Tuning a nanobody against a bacterial ubiquitin-like protein

The target is a bacterial ubiquitin-like domain-containing protein, or possibly one domain of it: MGKVRVTIMDTTGSKSQEASLPDDAPVRRIVAKLVQMMSLPTTGPDGQPMSYKFHHKASGTQLTDEQTLADANVQDGDVLRLQPEITAGRAIG

The binder is a nanobody (VHH) that starts from this sequence: QVQLQESGGGLVQPGGSLRLSCAASGFTFSDYDMSWVRQAPGEGREWVSFINPSGTTIYYADSVKGRFTIARDNVKNTLYLLMDSLKSDDTAVYYCAKGDRLDDVKIISYWGQGTQVTVSS

Here is the predicted structure of the unmutated complex.
């Protein structure tokens, strides 16, 4: 109770990993741990910062960083895709 | 290179017993969570059991509690699953799986080729 078992897919859809994730933690914290555990790149080719979002395949929606998997009604057996996003750089002097 | 080789599967009558073994190499076995995962024909994977490095934290799926026992031998780098009171619902390919964990997030980072368990009714 309090865990959800999902399949994590990479951006190409060609690799997947089974995972057990807390259902009551913010998505941003889960993704941060997965980035570390899976050694995913955090900078793009030009050195721009890069982050990852969950795409919930069953609902077709991208999860927000602040919601939990329970909030998003993620079920056992669902697929979550890690989608990279290039973070827009700040214009700082 | 991580290698996991399962053995001990086979055909057994209902009520029977089997012991699965998994020989591990290519990593420091004693540092990692280990799991048994099964997949029946036409079904998704089920996380059957998990054991932490020291053997002090163990999980069983409700479907197997009281009938299955996970154990590890960190000297021989071997994971075991003792299955008793087998039922037809236990028919599946059983995979030995190496896990990674960071706090409350667990992933299966590698699993073997599997061993077939068939319980004929």
């Amino acid at each position: 109770m309090g865990k959800v078992r999902v399949t994590i897919m990479d951006t190409t859809g060609s690799k997947s990993q089974e995972a057990s994730l807390p259902d009551d933690a913010p998505v941003r914290r889960i993704v941060a741990k997965l980035v570390q555990m899976m050694s995913l790149p955090t900078t793009g080719p030009d050195g721009q910062p890069m982050s990852y979002k969950f795409h919930h395949k069953a609902s077709g929606t991208q999860l927000t960083d602040e919601q939990t998997l329970a909030d998003a009604n993620v079920q056992d057996g669902d697929v979550l895709r890690l989608q990279p996003e290039i973070t827009a750089g700040r214009a700082i002097g | 290179q991580v290698q996991l080789q399962e053995s001990g599967g086979g055909l057994v009558q209902p009520g029977g017993s089997l012991r699965l073994s998994c020989a591990a190499s290519g990593f420091t076995f004693s540092d990692y969570d280990m799991s048994w995962v099964r997949q029946a024909p036409g079904e998704g994977r089920e996380w059957v059991s998990f054991i932490n490095p020291s053997g002090t934290t163990i999980y069983y799926a409700d479907s197997v509690k009281g009938r299955f026992t996970i154990a590890r031998d960190n000297v021989k780098n071997t994971l075991y699953l003792l299955m008793d009171s087998l039922k037809s619902d236990d028919t599946a390919v059983y995979y030995c799986a190496k896990g990674d964990r960071l706090d409350d997030v667990k992933i299966i980072s590698y699993w073997g080729q599997g061993t077939q368990v068939t319980v004929s009714s």

All structures and binding outcomes here come from computation, not measurement. Residues are numbered sequentially along each chain, without an antibody numbering scheme.

The site combines a target strand, running from Ser16 to Pro22, with a helix carrying Lys33, Leu34, Gln36 and Met37. The nanobody engages it mainly through its CDR3 loop. Binder Lys106 and Ile108 form backbone-to-backbone hydrogen bonds with target Ser20 and Glu18. Binder Leu102, Val105 and Ile107 gather around target Met37, while binder Asp103 and Asp104 form salt bridges with target Lys33. From the framework, Trp47 rests against target Arg5 and Ser20, and Trp111 against target Glu18.

Every mutation is in the nanobody. Each variant is compared with the reference, the best design so far, which is initially the starting sequence. Mutations carry forward only when a variant becomes the reference.

What happens on changing tyrosine 59 to phenylalanine in CDR2 and aspartate 103 to proline in CDR3?

Result: The variant ranks far worse. In the reference, Tyr59 only grazes target Arg5, while Asp103 pairs with target Lys33. Proline removes that charge and restricts the backbone, which may unsettle the loop. The variant cannot be placed reliably on the target, so its contacts are unknown.

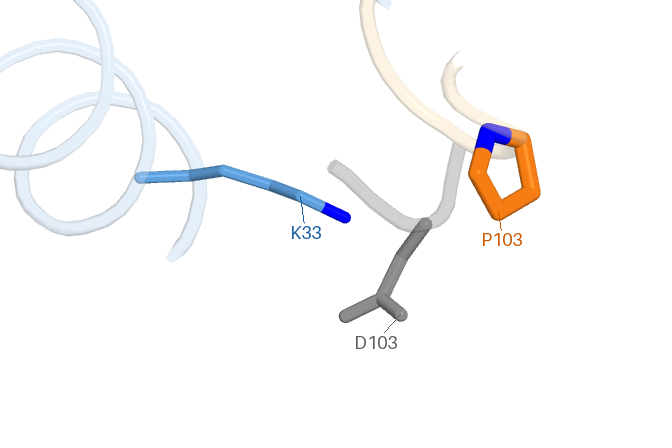
Aspartate 103 to proline beside target Lys33, with the old side chain in gray, the new one in orange and the target in blue. Each close-up shows one of several predicted models, with close polar atoms joined by dashes; some don't hold up in repeat predictions, and the text doesn't count them.

How about arginine 101 to asparagine, leucine 102 to asparagine and aspartate 103 to threonine, all in CDR3?

Result: The combination is predicted to be very harmful, and no dependable binding position emerges. Arg101 hardly reaches the target in the reference, but Leu102 lies across target Lys33, Gln36 and Met37. Making it polar while removing the charge of Asp103 plausibly costs both nonpolar contact and attraction to the helix.

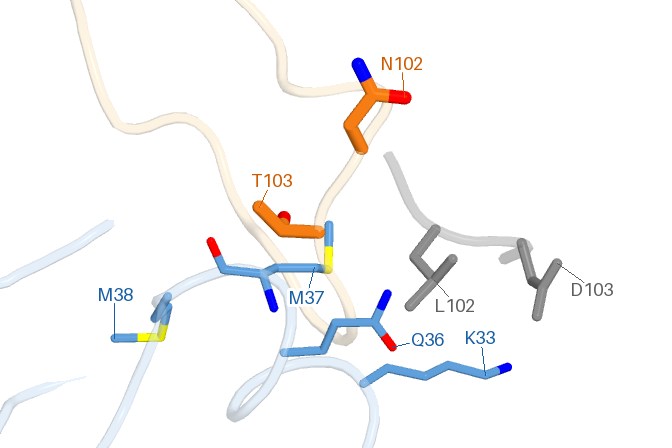
Leucine 102 to asparagine and aspartate 103 to threonine, overlaid on the reference pose near target Lys33, Gln36, Met37 and Met38.

What follows from tyrosine 59 to phenylalanine, arginine 101 to leucine and aspartate 104 to glutamine?

Result: This set ranks far worse, with an uncertain bound structure. Of the original residues, Asp104 is the most engaged, touching target Pro22 and pairing with target Lys33. Neutral glutamine cannot keep that salt bridge, although the other mutations may share the blame.

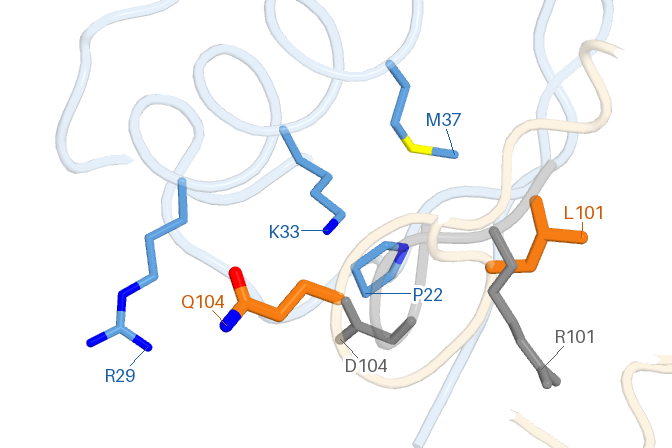
Aspartate 104 to glutamine and arginine 101 to leucine, with target Pro22, Arg29, Lys33 and Met37.

What if we change tyrosine 59 to alanine and, further along CDR3, lysine 106 to phenylalanine and isoleucine 107 to histidine?

Result: Together these are predicted to be very harmful, leaving no trustworthy model of the complex. In the reference, Lys106 bonds to the target strand through its backbone, and Ile107 sits against target Ala19 and Met37. The more polar histidine may suit those nonpolar neighbors poorly.

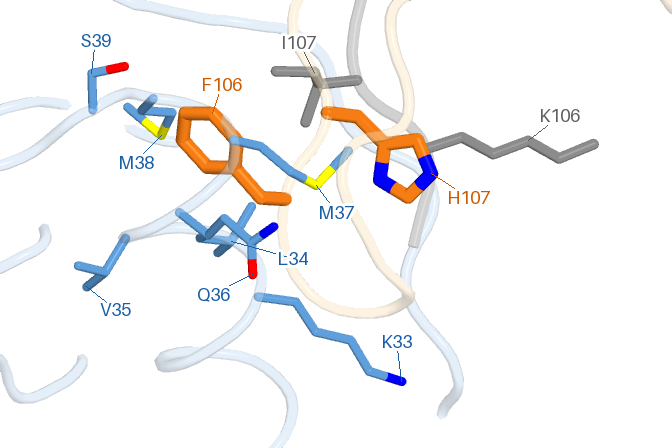
Lysine 106 to phenylalanine and isoleucine 107 to histidine, overlaid on the reference pose beside target Lys33 through Ser39.

How does the loop respond to arginine 101 to valine with aspartate 104 to glutamate?

Result: The pair ranks far worse and yields no convincing placement. Glutamate keeps the charge that Asp104 offers target Lys33, so preserving that charge is not enough here. Its extra length may fit badly, or Arg101 may matter more than its faint contact with target Met37 suggests.

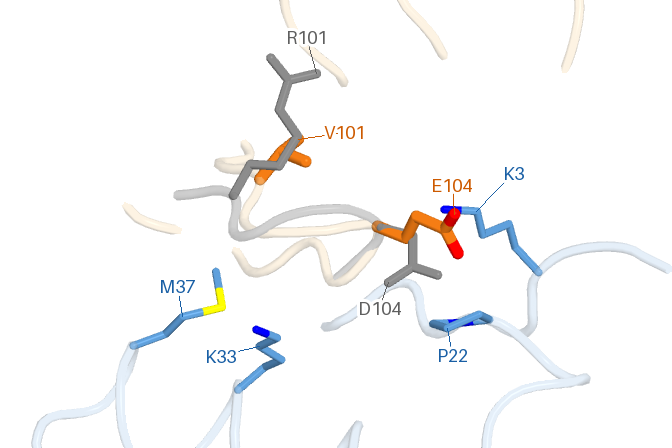
Aspartate 104 to glutamate and arginine 101 to valine, with target Lys3, Pro22, Lys33 and Met37.

What comes of lysine 106 to isoleucine, isoleucine 107 to leucine and isoleucine 108 to valine?

Result: The variant ranks far better and becomes the reference, carrying all three mutations forward. The backbone bonds to target Ser20 and Glu18 survive. Ile106 now also leans on that serine, and Val108 stays against the glutamate. Leu107 keeps the contacts with target Ala19 and Met37 and extends to target Gln17, Leu34 and Met38, spanning strand and helix.

Isoleucine and valine branch close to the backbone and favor an extended shape, which may suit the strand pairing. Leucine branches further out and may fill the space beside the helix better. No single mutation can be credited. The gain comes even though binder Val105 loses touch with target Leu34 and binder Arg101 now lies near target Lys3, another positive charge.

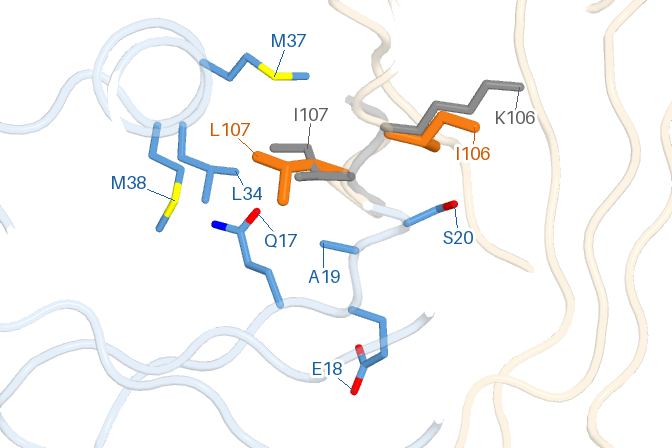
Isoleucine 107 to leucine and lysine 106 to isoleucine, with target Gln17 through Ser20, Leu34, Met37 and Met38.

What about valine 105 to isoleucine and serine 109 to arginine, both in CDR3?

Result: The pair is predicted to be harmful. Ile105 keeps valine's contacts with target Leu21, Lys33 and Met37 and adds target Ile30. Where Ser109 has no lasting partner, Arg109 hydrogen bonds to the backbone of target Met37. Binder Asp104 also gains a salt bridge with target Arg29. These added contacts do not explain the decline.

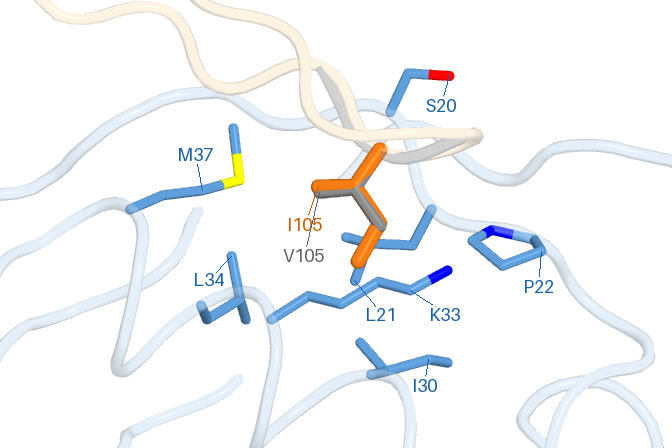
Valine 105 to isoleucine among target Leu21, Ile30, Lys33 and Met37.

What if asparagine 52 to aspartate, in CDR2, accompanies valine 105 to isoleucine and serine 109 to arginine?

Result: This ranks worse than the reference. Position 52 has no steady contact with the target in either form. Ile105 again reaches target Ile30, and Arg109 the backbone of target Met37, but the extra negative charge does not rescue the combination.

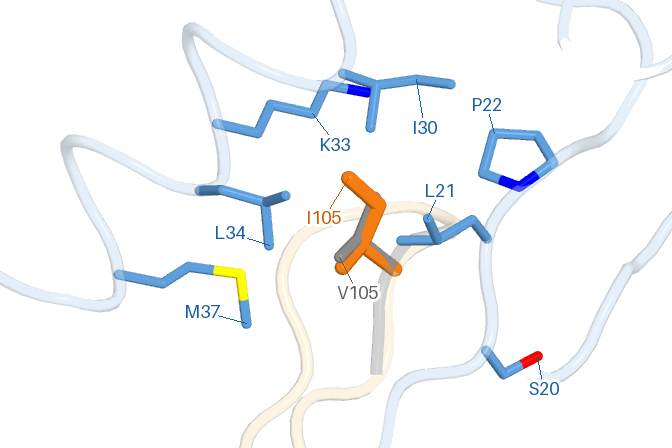
Valine 105 to isoleucine, with nearby target residues including Leu21, Pro22, Ile30 and Met37.

How does asparagine 52 to aspartate fare with aspartate 100 to serine, near the start of CDR3?

Result: The mutations are predicted to be very harmful. Position 52 stays out of contact, and Ser100, like the aspartate before it, only brushes target Met37. Elsewhere, binder Trp47 loses target Arg5, although binder Val105 regains target Leu34 and binder Arg101 is no longer close to target Lys3. An indirect effect on loop shape or seating is possible.

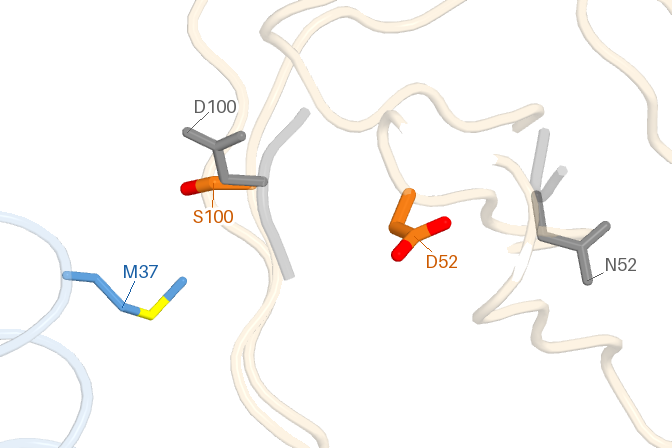
Aspartate 100 to serine and asparagine 52 to aspartate, with target Met37.

What does isoleucine 58 to threonine, in CDR2, do alongside serine 109 to arginine?

Result: The variant ranks worse. Neither residue at position 58 holds a contact with the target. Arg109 bonds to the backbone of target Met37, and binder Asp104 pairs with target Arg29. A decline without Ile105 casts suspicion on Arg109, though the contacts offer no reason.

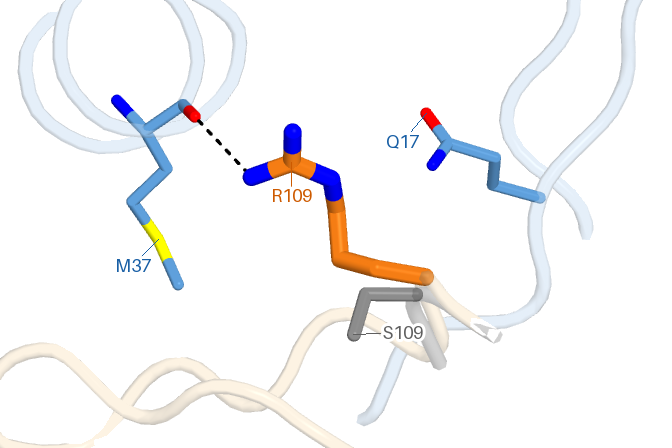
Serine 109 to arginine near target Gln17 and Met37.

What happens with glycine 99 to valine, at the base of CDR3, plus valine 105 to isoleucine?

Result: The change is predicted to be harmful. Position 99 makes no stable target contact before or after, while Ile105 adds target Ile30 to its neighbors. Replacing glycine could restrict the loop, or the larger residue at 105 could crowd its site, but this variant cannot separate the two.

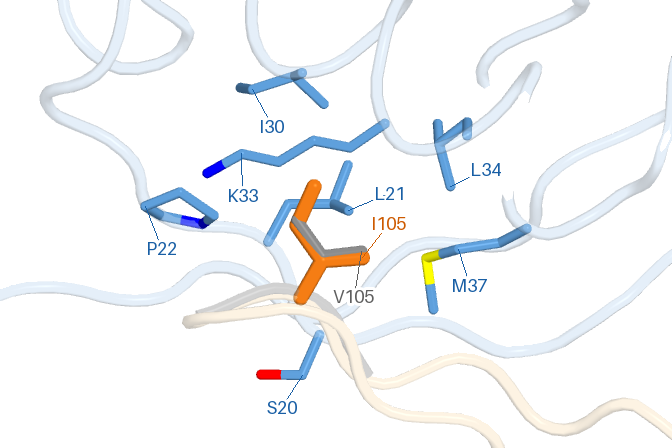
Valine 105 to isoleucine, shown with target Leu21, Ile30, Lys33, Leu34 and Met37.

How do leucine 102 to glutamate and aspartate 103 to asparagine compare with the reference?

Result: They rank worse. Glu102 forms a salt bridge with target Lys33 and keeps target Met37, but gives up leucine's contact with target Gln36. Asn103 loses the aspartate's bridge and scarcely meets that lysine. Binder Asp104 loses its own bridge to target Lys33 and its backbone hydrogen bond to target Lys3. Shifting the charge seems to cost more than it returns, even with a new contact between binder Tyr59 and target Asp76.

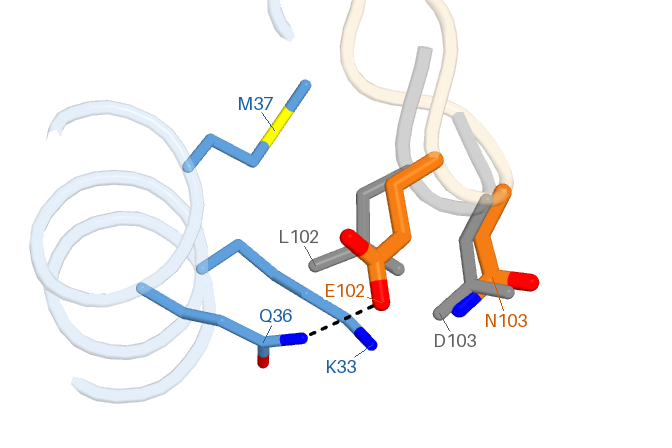
Leucine 102 to glutamate and aspartate 103 to asparagine beside target Lys33, Gln36 and Met37.

What is the effect of tyrosine 59 to tryptophan with aspartate 103 to tyrosine?

Result: The pair is predicted to be helpful, and this variant becomes the reference. Trp59 rests against target Arg5, which the tyrosine only skims. Tyr103 gives up the salt bridge with target Lys33 but stays against its side chain, while binder Asp104 still supplies a negative partner. Aromatic rings can lie favorably along arginine and lysine side chains, which may help at either position.

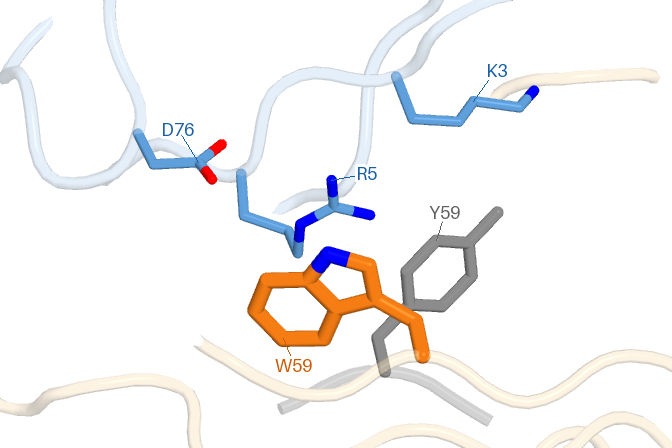
Tyrosine 59 to tryptophan near target Lys3, Arg5 and Asp76.

What if we return tyrosine 103 to aspartate while changing valine 105 to isoleucine and serine 109 to arginine?

Result: Against the new reference, this ranks far worse. Asp103 recovers its bridge to target Lys33, Ile105 reaches target Ile30, and Arg109 bonds to the backbone of target Met37. However, binder Leu107 loses target Ala19, and binder Tyr110 loses a hydrogen bond to target Glu18. A poorer fit along the strand may outweigh the gains.

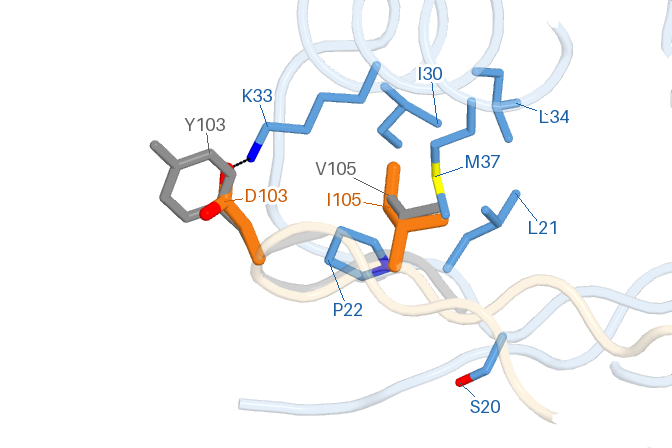
Valine 105 to isoleucine and tyrosine 103 to aspartate, with target Leu21, Ile30, Lys33 and Met37.

How about aspartate 33 to tyrosine, in the nanobody's CDR1, with serine 109 to arginine?

Result: This variant is predicted to be very harmful, and its position on the target is unresolved. Neither original residue has a steady target partner, so lost direct contacts cannot account for it. A bulky ring at binder position 33 might disturb how the loops sit together.

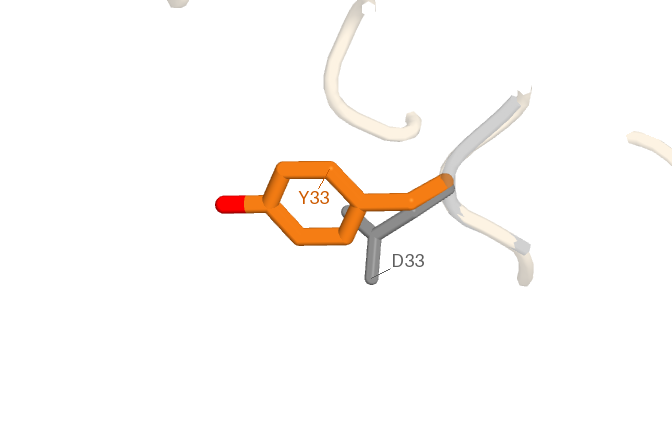
Binder aspartate 33 to tyrosine, overlaid on the reference pose, with no target residue close enough to draw.

What follows from threonine 57 to serine, in CDR2, and arginine 101 to methionine?

Result: The pair ranks far worse, with no reliable bound arrangement. Thr57 has no regular contact with the target, and methionine should remove any repulsion between Arg101 and target Lys3. The contacts leave the outcome unexplained, though the arginine may help to shape CDR3.

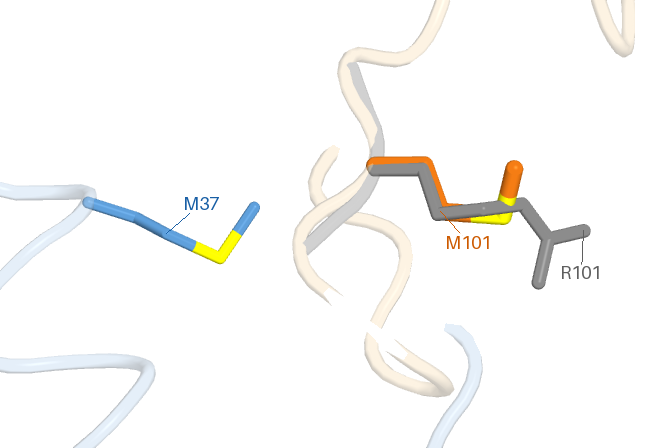
Arginine 101 to methionine near target Met37.

What comes of combining aspartate 33 to tyrosine, valine 105 to isoleucine and serine 109 to arginine?

Result: The combination ranks far worse. Binder Tyr33, like the aspartate, finds no lasting target contact, while Ile105 adds target Ile30 and Arg109 bonds to the backbone of target Met37. Binder Trp47, Ile106 and Leu107 lose their close fit against target Glu18, Ser20 and Ala19, respectively. These losses all fall along the target strand, again suggesting its importance.

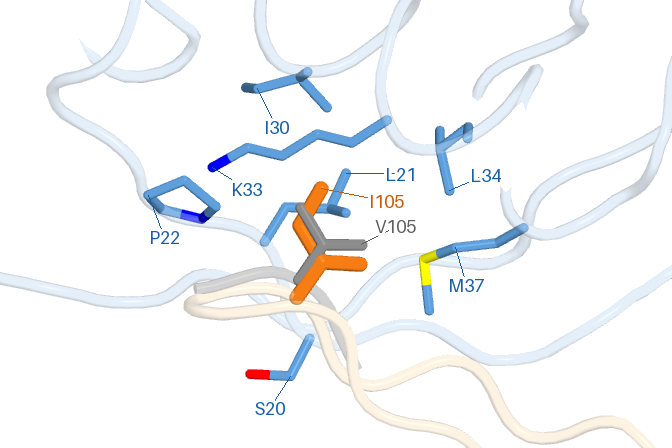
Valine 105 to isoleucine, with target Ser20, Leu21, Ile30, Lys33 and Met37.

How does arginine 101 to methionine fare with valine 105 to isoleucine?

Result: These mutations are predicted to be very harmful, and the complex cannot be modelled with confidence. In the reference, Val105 nestles against target Leu21, Lys33 and Met37, and Arg101 lies near target Lys3. Other Ile105 variants keep a defined position, whereas every variant replacing Arg101 loses it. That points toward the arginine, although it is never changed alone.

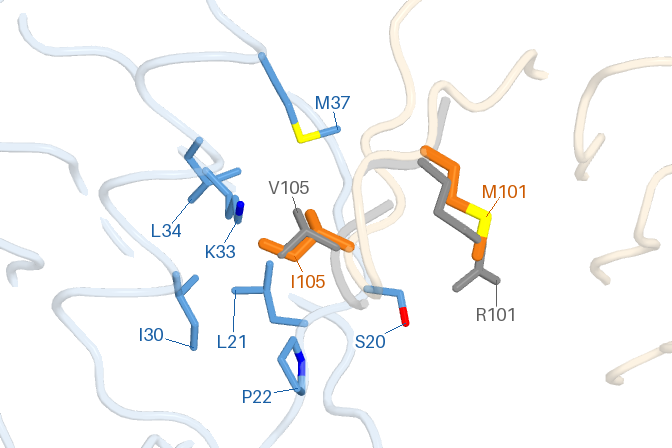
Valine 105 to isoleucine and arginine 101 to methionine, with target Leu21, Ile30, Lys33 and Met37.

What happens on reverting tryptophan 59 to tyrosine, leucine 107 to isoleucine and valine 108 to isoleucine?

Result: The set is predicted to be harmless, ranking about the same, and the reference stays. Tyr59 maintains the contact with target Arg5, and Ile108 keeps valine's backbone hydrogen bonds to target Gln17 and Glu18. Ile107 holds target Gln17 and Met37 but loses target Ala19 and Met38, while binder Val105 gains target Leu34. This tolerance hints that Ile106 and Tyr103 matter in the earlier gains, though the reversions could also offset one another.

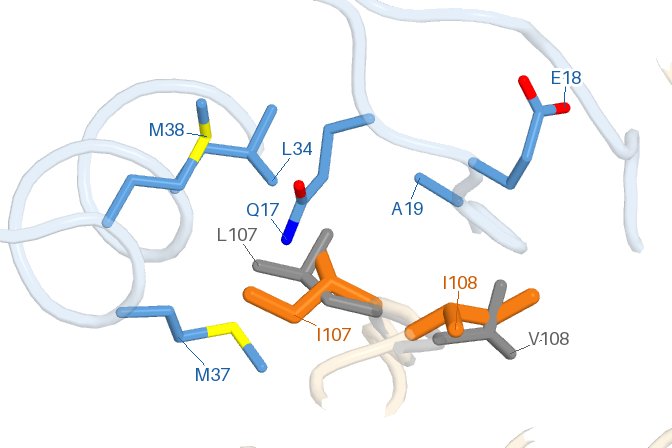
Leucine 107 to isoleucine and valine 108 to isoleucine, with target Gln17, Glu18, Ala19, Leu34, Met37 and Met38.

The best design overall carries Trp59, Tyr103, Ile106, Leu107 and Val108. It ranks far better than the start, and its interface is predicted with moderate confidence.

Its sequence is: QVQLQESGGGLVQPGGSLRLSCAASGFTFSDYDMSWVRQAPGEGREWVSFINPSGTTIWYADSVKGRFTIARDNVKNTLYLLMDSLKSDDTAVYYCAKGDRLYDVILVSYWGQGTQVTVSS

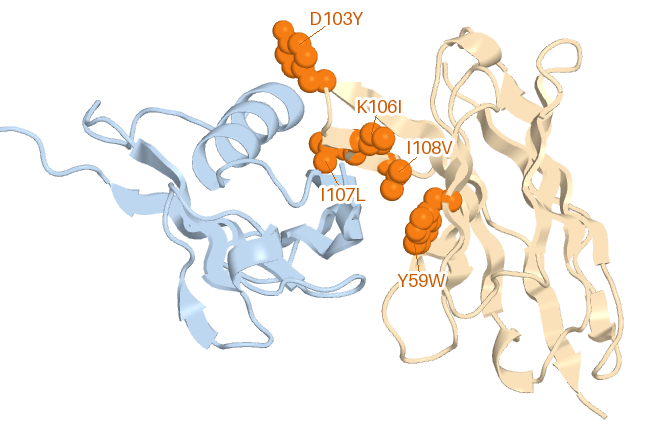
The whole final complex, with the target in pale blue, the nanobody in pale orange and the side chains that differ from the start as orange spheres.

For this target, the predictions favor a CDR3 that pairs with the strand while covering the neighboring helix. Binder positions 106 and 108 supply backbone bonds to target Ser20 and Glu18, with isoleucine at 106 and valine or isoleucine at 108. Nonpolar side chains surround target Met37: leucine at binder position 102, valine at 105, and leucine or isoleucine at 107.

Around that core, the favored designs meet target Lys33 with the charge of Asp104 and the ring of Tyr103. They cover target Arg5 with Trp47 and a tryptophan or tyrosine at 59. In the best design, target Glu18 also receives a salt bridge from framework Arg45 and a hydrogen bond from binder Tyr110.

The predictions disfavor variants with polar replacements at binder positions 102 or 107, substitutions of Asp104, isoleucine at 105 or arginine at 109, even when new contacts appear. They also favor leaving binder Asp33, Gly99, Asp100 and especially Arg101 alone, despite how little these touch the target. Because every variant combines mutations, each of these preferences is an inference, best supported where the pattern repeats.